Substitutions in an antibody Fv against a Flavobacterium Cro/C1-type helix-turn-helix protein

The binder covers the exposed face of a helix near the target's N-terminus, the asparagine-containing loop that follows it, and the beginning of the next helix. This surface mixes hydrophobic side chains with charges of both signs. The target is a Cro/C1-type HTH DNA-binding domain-containing protein from Flavobacterium, and the sequence may represent a single domain of it. All structures and binding effects described here are inferred by computation, and none is observed experimentally.

Target sequence: MQSELDNIKETLTERIRILFMEQHNGNKLQFAKKVGCDEKTLRLVFDKNQGMTMNLFFKIAHALKVEPSELIKDLKIDFENDI

Starting Fv: VH: DVQLQESGPSLVKPSQTLSLTCSVTGDSDTNDAWSWIRKFPGNRLEYMGYVEGDGDTTYNPSLKSRISITRDTSKNQYYLDLNSVTTEDTATYYCANRAGDYWGQGTLVTVSA VL: DIVLTQSPATLSVTPGNSVSLSCRASQSGFALYHWYQQKSHESPRLLIKATKELMSGIPSRFSGSGSGTDFTLSINSVETEDFGMYFCQQVNLSPITFGGGTKLEIK

The two are predicted to dock like this:
């Protein structure tokens, strides 16, 4: 339920973090500039499992040069559970 | 270019804390993330963890209760502390940037009574 | 954890011949597999990033390929300076892990 939603968000965030780490050597300031957001926004997403807007999600995908579909590929929603 | 240099003791007794310093010189970015990796006898590599520019850390779960990676941005230095060492912590310790294209020379630390 | 299995453990080759080194992952993910070379008494040297991206300064006789769980480092016309240890690394899933290595030695 809520823990399953958190797991989905955590998986998406980890995929983004991995690509960010590889492309920007862990430099959040540099990445935030490329995305067009505050570094604080990235910390909330990465450290607090904070949800992101669709606009932010697409900006991140653009900055990482990855199709948005690849970031969400194979994320599984259990339709039998409430979220 | 970026240069990394590990320093610290070469011999540590069991149950003590292993403490190493990575000094970074050259055209580095203090917002980058920096890593510690070790190589055991027998050529096995273990990624220990890294610290990000804002101080956030990511540790290998196998070391989670014993490891601490910190930084001093004014000195451009990065530190590894590994608590409660045993002879199985004998290894060559490397610092590197997170991307892995710059490595220190490595320092052999022997844990022996 | 993603376990990386490298084979063979030791590969003996006559200089001038070509070889392929295998790395197999216990599960799939992004194609974020790196190859390192480590010679005696030296630090690891990043050769290939993200499965196939040749790093600056690395000879073109080195190449990387693969998909899914099977990845290969190829060395065309091995030279004497190529002998040493080769490690694959995955950064797809925490914790970051390395393969057990392949020793490339002169036949």
């Amino acid at each position: 339920m809520q823990s399953e939603l958190d797991n989905i968000k955590e998986t998406l965030t980890e995929r983004i973090r991995i690509l960010f780490m590889e492309q920007h050597n862990g430099n959040k300031l540099q990445f935030a500039k490329k995305v067009g957001c505050d570094e604080k926004t990235l910390r909330l997403v990465f450290d607090k499992n904070q949800g992101m807007t669709m606009n932010l999600f697409f900006k991140i995908a653009h900055a990482l040069k990855v199709e948005p579909s690849e970031l969400i590929k194979d994320l599984k929603i259990d339709f039998e559970n409430d979220i | 270019d970026v240069q990394l240099q590990e320093s610290g003791p070469s011999l540590v007794k069991p149950s003590q804390t292993l403490s190493l310093t990575c000094s970074v010189t050259g055209d580095s970015d203090t917002n980058d993330a920096w890593s510690w990796i070790r190589k055991f006898p027998g050529n096995r590599l273990e990624y220990m963890g890294y610290v990000e520019g804002d101080g956030d850390t990511t540790y290998n779960p196998s070391l989670k209760s014993r490891i601490s990676i910190t930084r001093d941005t004014s000195k451009n230095q990065y530190y590894l502390d590994l608590n409660s060492v045993t002879t199985e912590d004998t290894a060559t310790y490397y610092c590197a940037n997170r991307a892995g294209d710059y490595w220190g020379q490595g320092t052999l630390v022997t844990v022996s009574a | 954890d993603i376990v990386l299995t490298q084979s063979p453990a030791t590969l003996s080759v006559t200089p001038g011949n070509s070889v392929s080194l295998s790395c197999r992952a216990s599960q799939s993910g992004f194609a974020l597999y790196h190859w390192y070379q480590q010679k005696s008494h030296e630090s690891p040297r990043l050769l290939i990033k993200a499965t196939k991206e040749l790093m600056s300064g690395i000879p073109s006789r080195f190449s990387g390929s693969g998909s899914g769980t099977d990845f290969t480092l190829s060395i065309n016309s091995v030279e004497t300076e190529d002998f040493g240890m080769y490690f694959c690394q995955q950064v797809n899933l925490s914790p970051i892990t390395f393969g057990g290595g392949t020793k490339l030695e002169i036949k």

Numbering is sequential along each chain and follows no antibody scheme. Binder residues are marked heavy-chain or light-chain, and unmarked residues belong to the target. In the starting model, the heavy-chain CDR-H1 and CDR-H3 loops surround the target's Asn25, with CDR-H1 also reaching Asn27, while CDR-H2 meets Met21 and Lys28. The light-chain CDR-L1 loop lies against Arg15, Leu19 and Glu22. Each mutant is built on the running best, initially this design, and compared with it.

On the computed evidence, heavy-chain aspartate 56 to tyrosine makes little difference to binding. The CDR-H2 aspartate forms a salt bridge with Lys28 but sits near the like-charged Asp47. Tyrosine gives up both interactions and rests against Arg17 and Asp47, while some heavy-chain contacts with Asn25 and Asn27 disappear. Gains and losses may cancel, and the starting design stays.

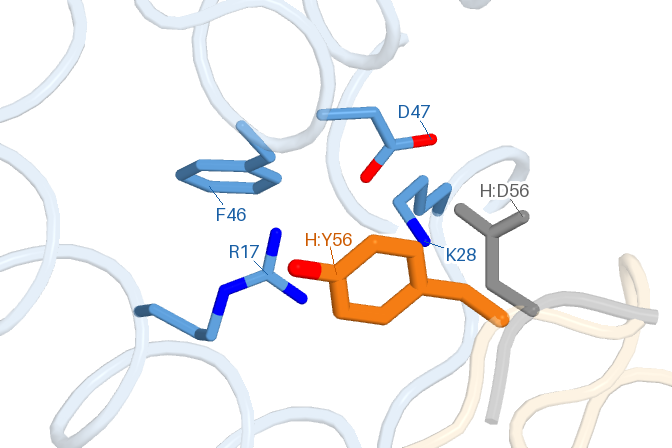
Heavy-chain aspartate 56 to tyrosine near Arg17, Lys28 and Asp47, with the old side chain gray, the new one orange and target residues blue. Dashes in these pictures mark polar contacts in a single prediction; the discussion ignores those that don't recur across predictions.

The next mutant combines heavy-chain asparagine 31 to glutamine, alanine 33 to asparagine, glutamate 52 to histidine and arginine 98 to histidine, and its predicted hold on the target is looser. The original residues touch Asn27, Asn25, Met21 and Lys28, the last through a salt bridge from heavy-chain Glu52. The mutant cannot be placed reliably on the target, so no single cause can be identified. It is discarded.

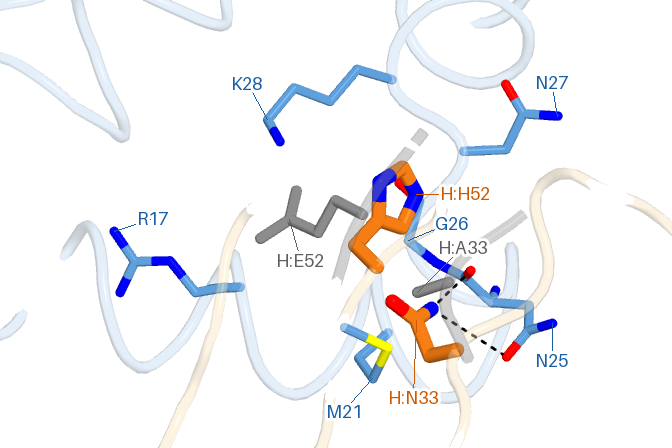
Heavy-chain glutamate 52 to histidine and alanine 33 to asparagine, with Met21, Asn25 and Lys28.

Changing heavy-chain aspartate 56 to lysine increases the predicted affinity. The bridge to Lys28 is lost, but the repulsion from Asp47 becomes a salt bridge, and light-chain Leu32 gains contact with Ile18. The charge reversal may suit this spot, although the share due to the new bridge is uncertain. This mutant becomes the running best.

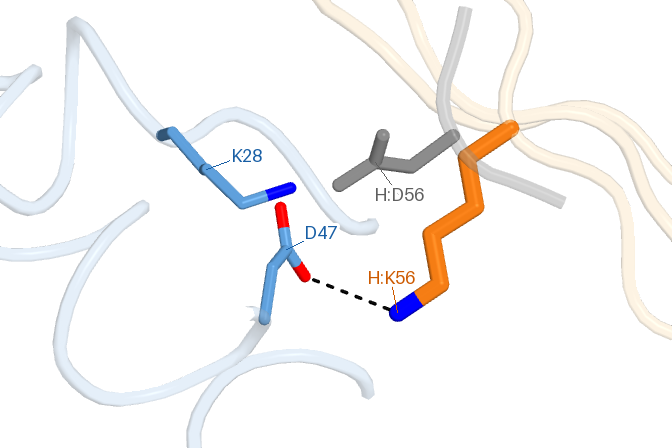
Heavy-chain aspartate 56 to lysine, with Lys28 and Asp47.

Light-chain phenylalanine 30 to tryptophan makes for a better binder in the model. Phenylalanine in CDR-L1 lies against Arg15 and Leu19. Tryptophan keeps these contacts, extends to Ile18 and hydrogen-bonds to the backbone of Glu70. Light-chain Leu32 also reaches Glu22, and light-chain Asn92 reaches Ile18. The larger ring probably covers this nonpolar patch more fully, and it is carried forward.

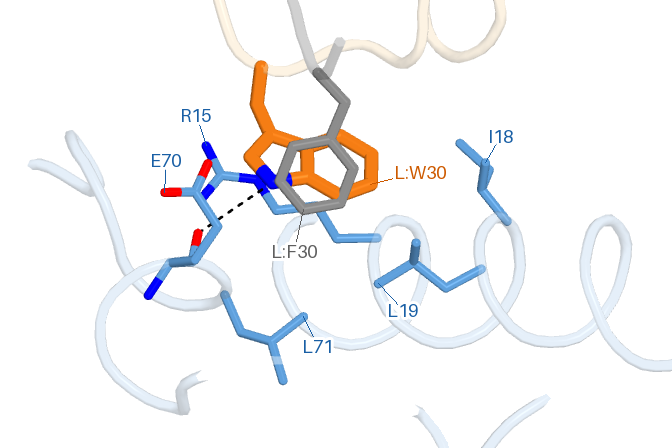
Light-chain phenylalanine 30 to tryptophan, with Arg15, Ile18, Leu19 and Glu70.

Following heavy-chain asparagine 31 to aspartate, alanine 33 to glycine and aspartate 54 to asparagine, together with light-chain valine 91 to isoleucine, the binder is expected to bind much less tightly. Beforehand, these positions respectively touch Asn27, hydrogen-bond to Asn25, lie near Asp47 and contact Glu22. No dependable binding arrangement emerges afterward, which leaves the loss unexplained, though each substitution looks conservative. The running best stands.

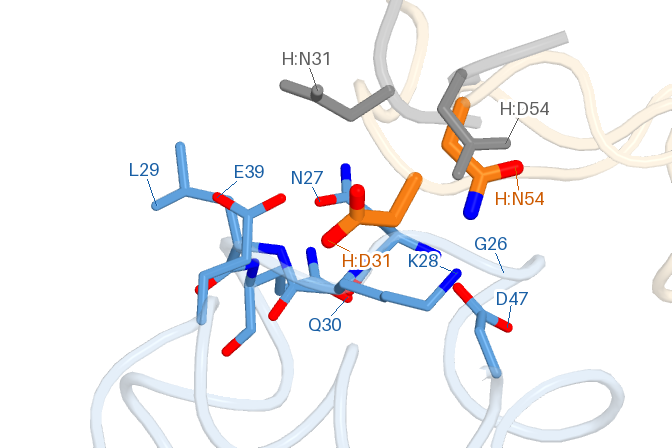
Heavy-chain asparagine 31 to aspartate and aspartate 54 to asparagine, overlaid on the earlier design's pose, with Asn27, Lys28 and Asp47.

With light-chain asparagine 92 to serine, the target is predicted to be bound better than by the running best. The CDR-L3 asparagine sits against Ile18, which serine only grazes. Neighboring light-chain Leu93 now meets Thr11 and Glu14, while heavy-chain Tyr50 loses a hydrogen bond to Arg17. The benefit may be indirect, with a smaller residue letting the loop settle differently. Serine is kept.

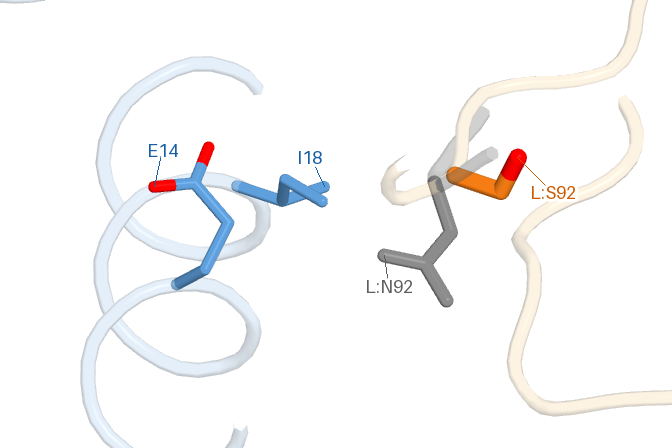
Light-chain asparagine 92 to serine, with Glu14 and Ile18.

Heavy-chain tyrosine 50 to lysine is a large predicted loss for binding. The CDR-H2 tyrosine lies against Met21, and the mutant yields no trustworthy complex. Plausibly, a flexible cation is a poor replacement for a ring beside methionine, especially with Arg17 nearby. Tyrosine stays.

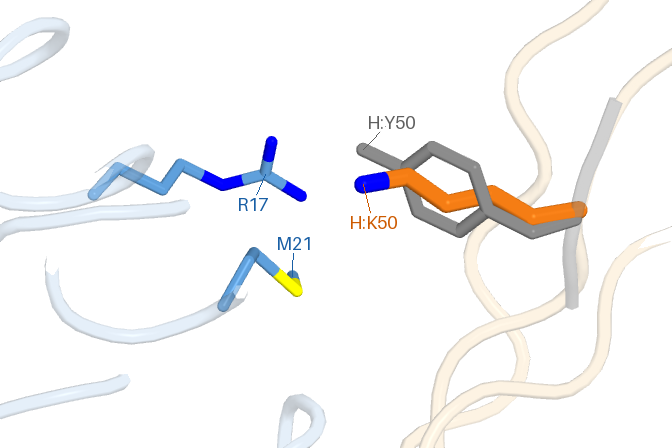
Heavy-chain tyrosine 50 to lysine, overlaid on the earlier design's pose, with Arg17 and Met21.

For light-chain leucine 93 to glutamate, the modelled hold on the target is looser. Leucine touches Thr11 and Glu14, whereas glutamate finds no lasting partner, and light-chain Leu32 loses contact with Glu22. An acid is probably ill suited to a place beside Glu14. Leucine is retained.

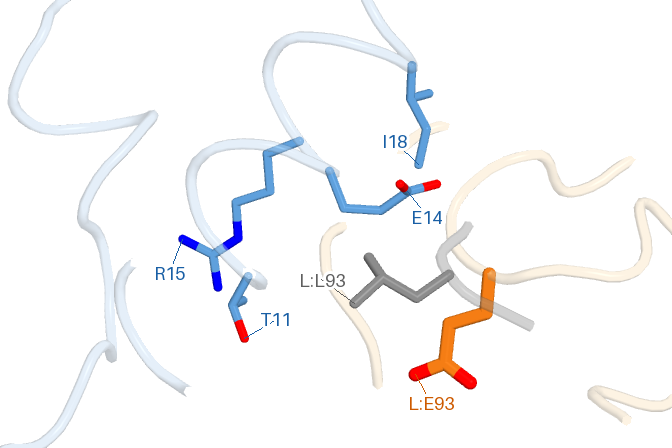
Light-chain leucine 93 to glutamate, with Thr11 and Glu14.

Combining heavy-chain aspartate 54 to glutamine and lysine 56 to glutamine with light-chain tryptophan 30 to isoleucine and serine 92 to tyrosine sharply decreases the predicted affinity. Heavy-chain Gln54 gains a hydrogen bond to Glu39, but heavy-chain Gln56 cannot replace the bridge to Asp47. Light-chain Ile30 keeps Arg15 while losing Ile18 and Leu19, and light-chain Tyr92, like serine, only brushes Ile18. Light-chain Leu32 and Lys49 both lose Glu22. Thinner coverage of the helix may contribute, but the effects cannot be separated. None of these substitutions is adopted.

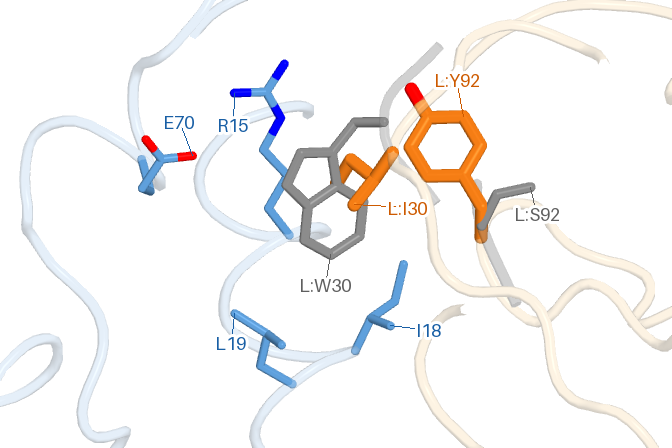
Light-chain tryptophan 30 to isoleucine and serine 92 to tyrosine, with Arg15, Ile18 and Leu19.

Heavy-chain arginine 98 to tyrosine and aspartate 101 to glutamate, with light-chain serine 92 to glycine and serine 94 to phenylalanine, make for a better predicted binder. In CDR-H3, tyrosine gives up arginine's salt bridge with Glu22 but lies across Met21, Glu22 and Asn25, keeping the backbone hydrogen bond to Asn25. The longer glutamate hydrogen-bonds to Asn25, where aspartate has no stable contact. Light-chain Gly92 still only grazes Ile18, and light-chain position 94 has no lasting partner before or after. Light-chain Leu93 loses Thr11 and Glu14, and light-chain Lys49 loses Glu22. A closer fit around Asn25 may outweigh these losses, but credit belongs to the set, which is carried forward whole.

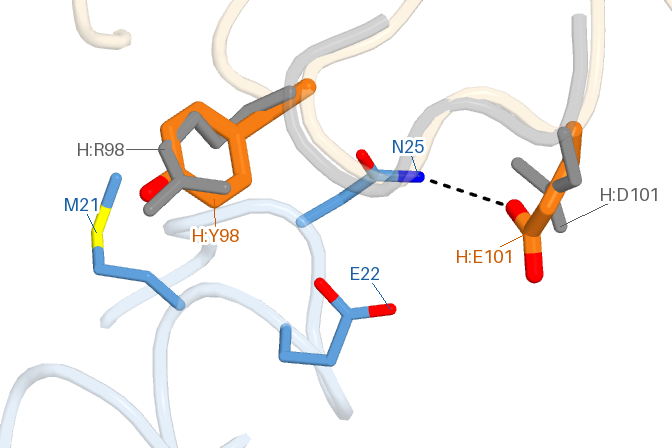
Heavy-chain arginine 98 to tyrosine and aspartate 101 to glutamate, with Met21, Glu22 and Asn25.

Following heavy-chain glutamate 52 to aspartate, the binder is expected to bind about as tightly as the running best. Glutamate bridges Arg17 and Lys28 and touches Met21, while the shorter acid keeps only Lys28. Heavy-chain Asp54 gains salt bridges with Lys28 and Arg43, and heavy-chain Lys56 no longer crowds Arg17, which may compensate. Glutamate stays.

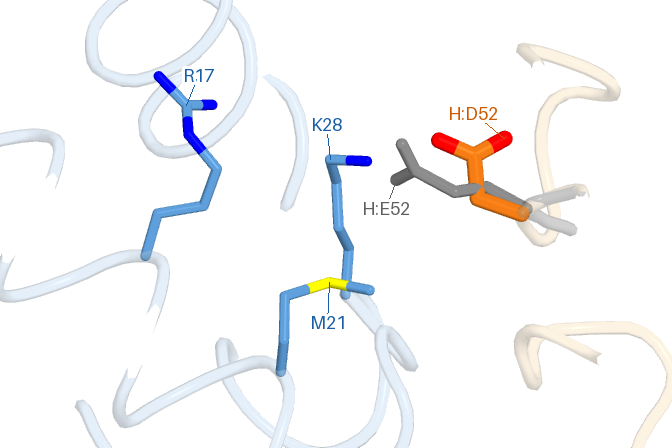
Heavy-chain glutamate 52 to aspartate, with Arg17, Met21 and Lys28.

With heavy-chain alanine 33 to serine, the target is predicted to be bound about as well as before. Both residues form a backbone-to-backbone hydrogen bond with Asn25, and serine adds another to that same backbone. The addition may merely repay the cost of taking a hydroxyl out of water. Alanine is kept.

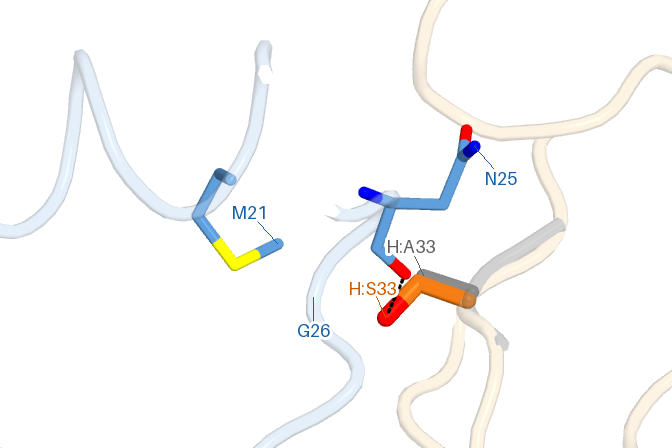
Heavy-chain alanine 33 to serine, with Met21, Asn25 and Gly26.

On the computed evidence, heavy-chain lysine 56 to leucine is roughly neutral for binding. Lysine bridges Asp47 but lies near the like-charged Arg17, and leucine makes no persistent target contact. Attraction and repulsion may nearly balance here, so the bridge alone is an incomplete explanation of lysine's earlier gain. The running best is unchanged.

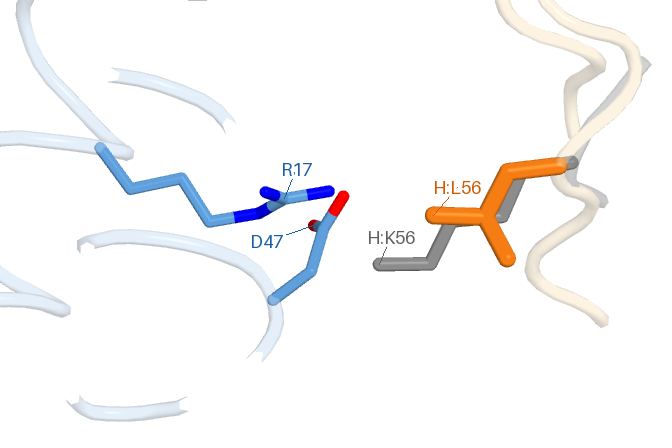
Heavy-chain lysine 56 to leucine, with Arg17 and Asp47.

The next mutant joins heavy-chain asparagine 31 to lysine, asparagine 97 to glutamine and tyrosine 98 to leucine with light-chain tryptophan 30 to tyrosine, and its predicted hold is looser. Heavy-chain Lys31 turns glancing contacts into packing with Leu29 and a salt bridge with Glu39, and heavy-chain Gln97 stays against Asn25. Heavy-chain Leu98 touches Met21 and Asn25 but loses the backbone hydrogen bond and Glu22, which heavy-chain Ala99 now meets. Heavy-chain Glu101 also loses its bond to Asn25, and light-chain Tyr30 keeps Arg15 without Ile18 or Leu19. These losses probably outweigh the new bridge, though no substitution is tested alone. The mutant is set aside.

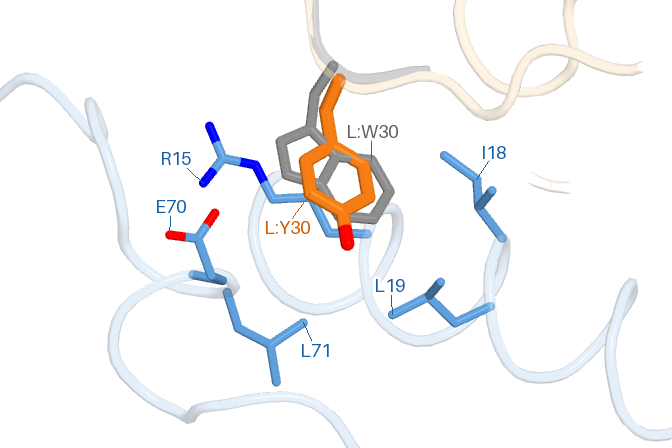
Light-chain tryptophan 30 to tyrosine, with Arg15, Ile18 and Leu19.

Changing heavy-chain lysine 56 to arginine does not appreciably alter the predicted affinity. Arginine preserves the bridge to Asp47 and avoids lysine's close approach to Arg17. That this brings no clear gain suggests a tolerant position. Lysine remains.

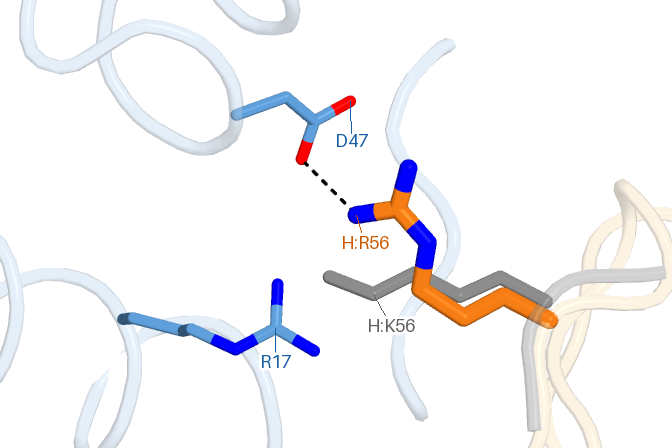
Heavy-chain lysine 56 to arginine, with Arg17 and Asp47.

Heavy-chain glutamate 52 to arginine makes for a worse binder in the model. The bridges to Arg17 and Lys28 and the contact with Met21 vanish, leaving a positive charge beside Lys28, although heavy-chain Lys56 no longer lies close to Arg17. Since aspartate is tolerated, negative charge appears to matter more here than length. Glutamate is retained.

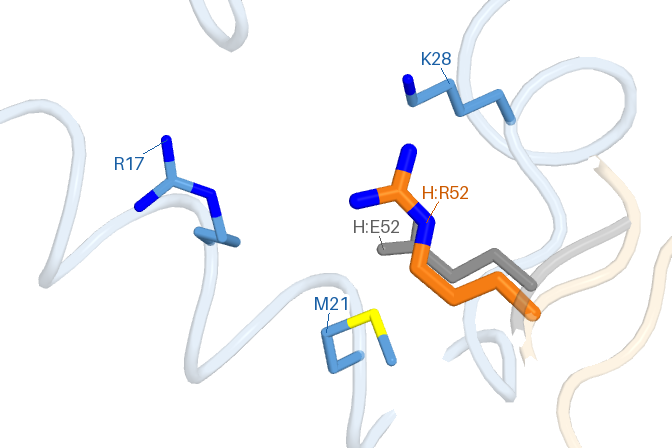
Heavy-chain glutamate 52 to arginine, with Arg17, Met21 and Lys28.

The best design overall differs from the start by heavy-chain Lys56, Tyr98 and Glu101 and light-chain Trp30, Gly92 and Phe94. It is predicted to bind far better than the starting Fv, and its interface is modelled with confidence.

Final Fv: VH: DVQLQESGPSLVKPSQTLSLTCSVTGDSDTNDAWSWIRKFPGNRLEYMGYVEGDGKTTYNPSLKSRISITRDTSKNQYYLDLNSVTTEDTATYYCANYAGEYWGQGTLVTVSA VL: DIVLTQSPATLSVTPGNSVSLSCRASQSGWALYHWYQQKSHESPRLLIKATKELMSGIPSRFSGSGSGTDFTLSINSVETEDFGMYFCQQVGLFPITFGGGTKLEIK

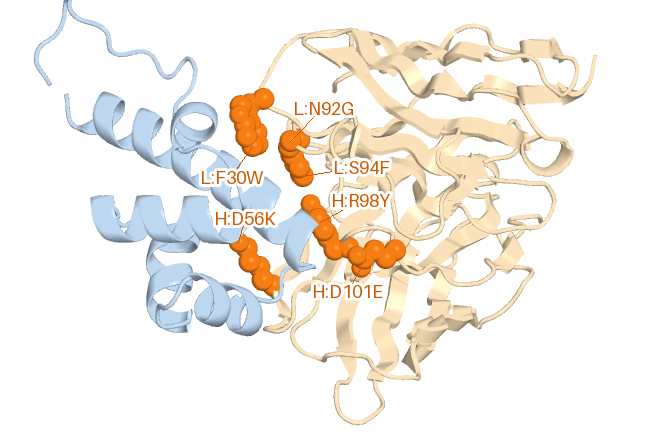
The final complex, with the target pale blue, the binder pale orange and side chains that differ from the start as orange spheres.

Against this target, the predictions favor broad aromatic coverage of the helix and hydrogen bonding to the loop after it. Tryptophan at light-chain 30 spans Arg15, Ile18 and Leu19, supported by light-chain Leu32, while light-chain His34 bonds to Glu22. Tyrosines at heavy-chain 50 and 98 lie against Met21. Asn25 is held by the backbone at heavy-chain 33, 98 and 99 and by heavy-chain Glu101, and heavy-chain Asp29 and Asp32 bond to Asn27. The support for heavy-chain Tyr98 and Glu101 comes only from a combined mutant.

The predictions also favor an acid at heavy-chain 52, facing Arg17 and Lys28, and a small residue at light-chain 92. Heavy-chain 56 does better with lysine than aspartate, but leucine and arginine serve about as well as lysine. They disfavor lysine at heavy-chain 50, arginine at heavy-chain 52 and glutamate at light-chain 93 and, less certainly, side chains at light-chain 30 that leave Ile18 and Leu19 uncovered.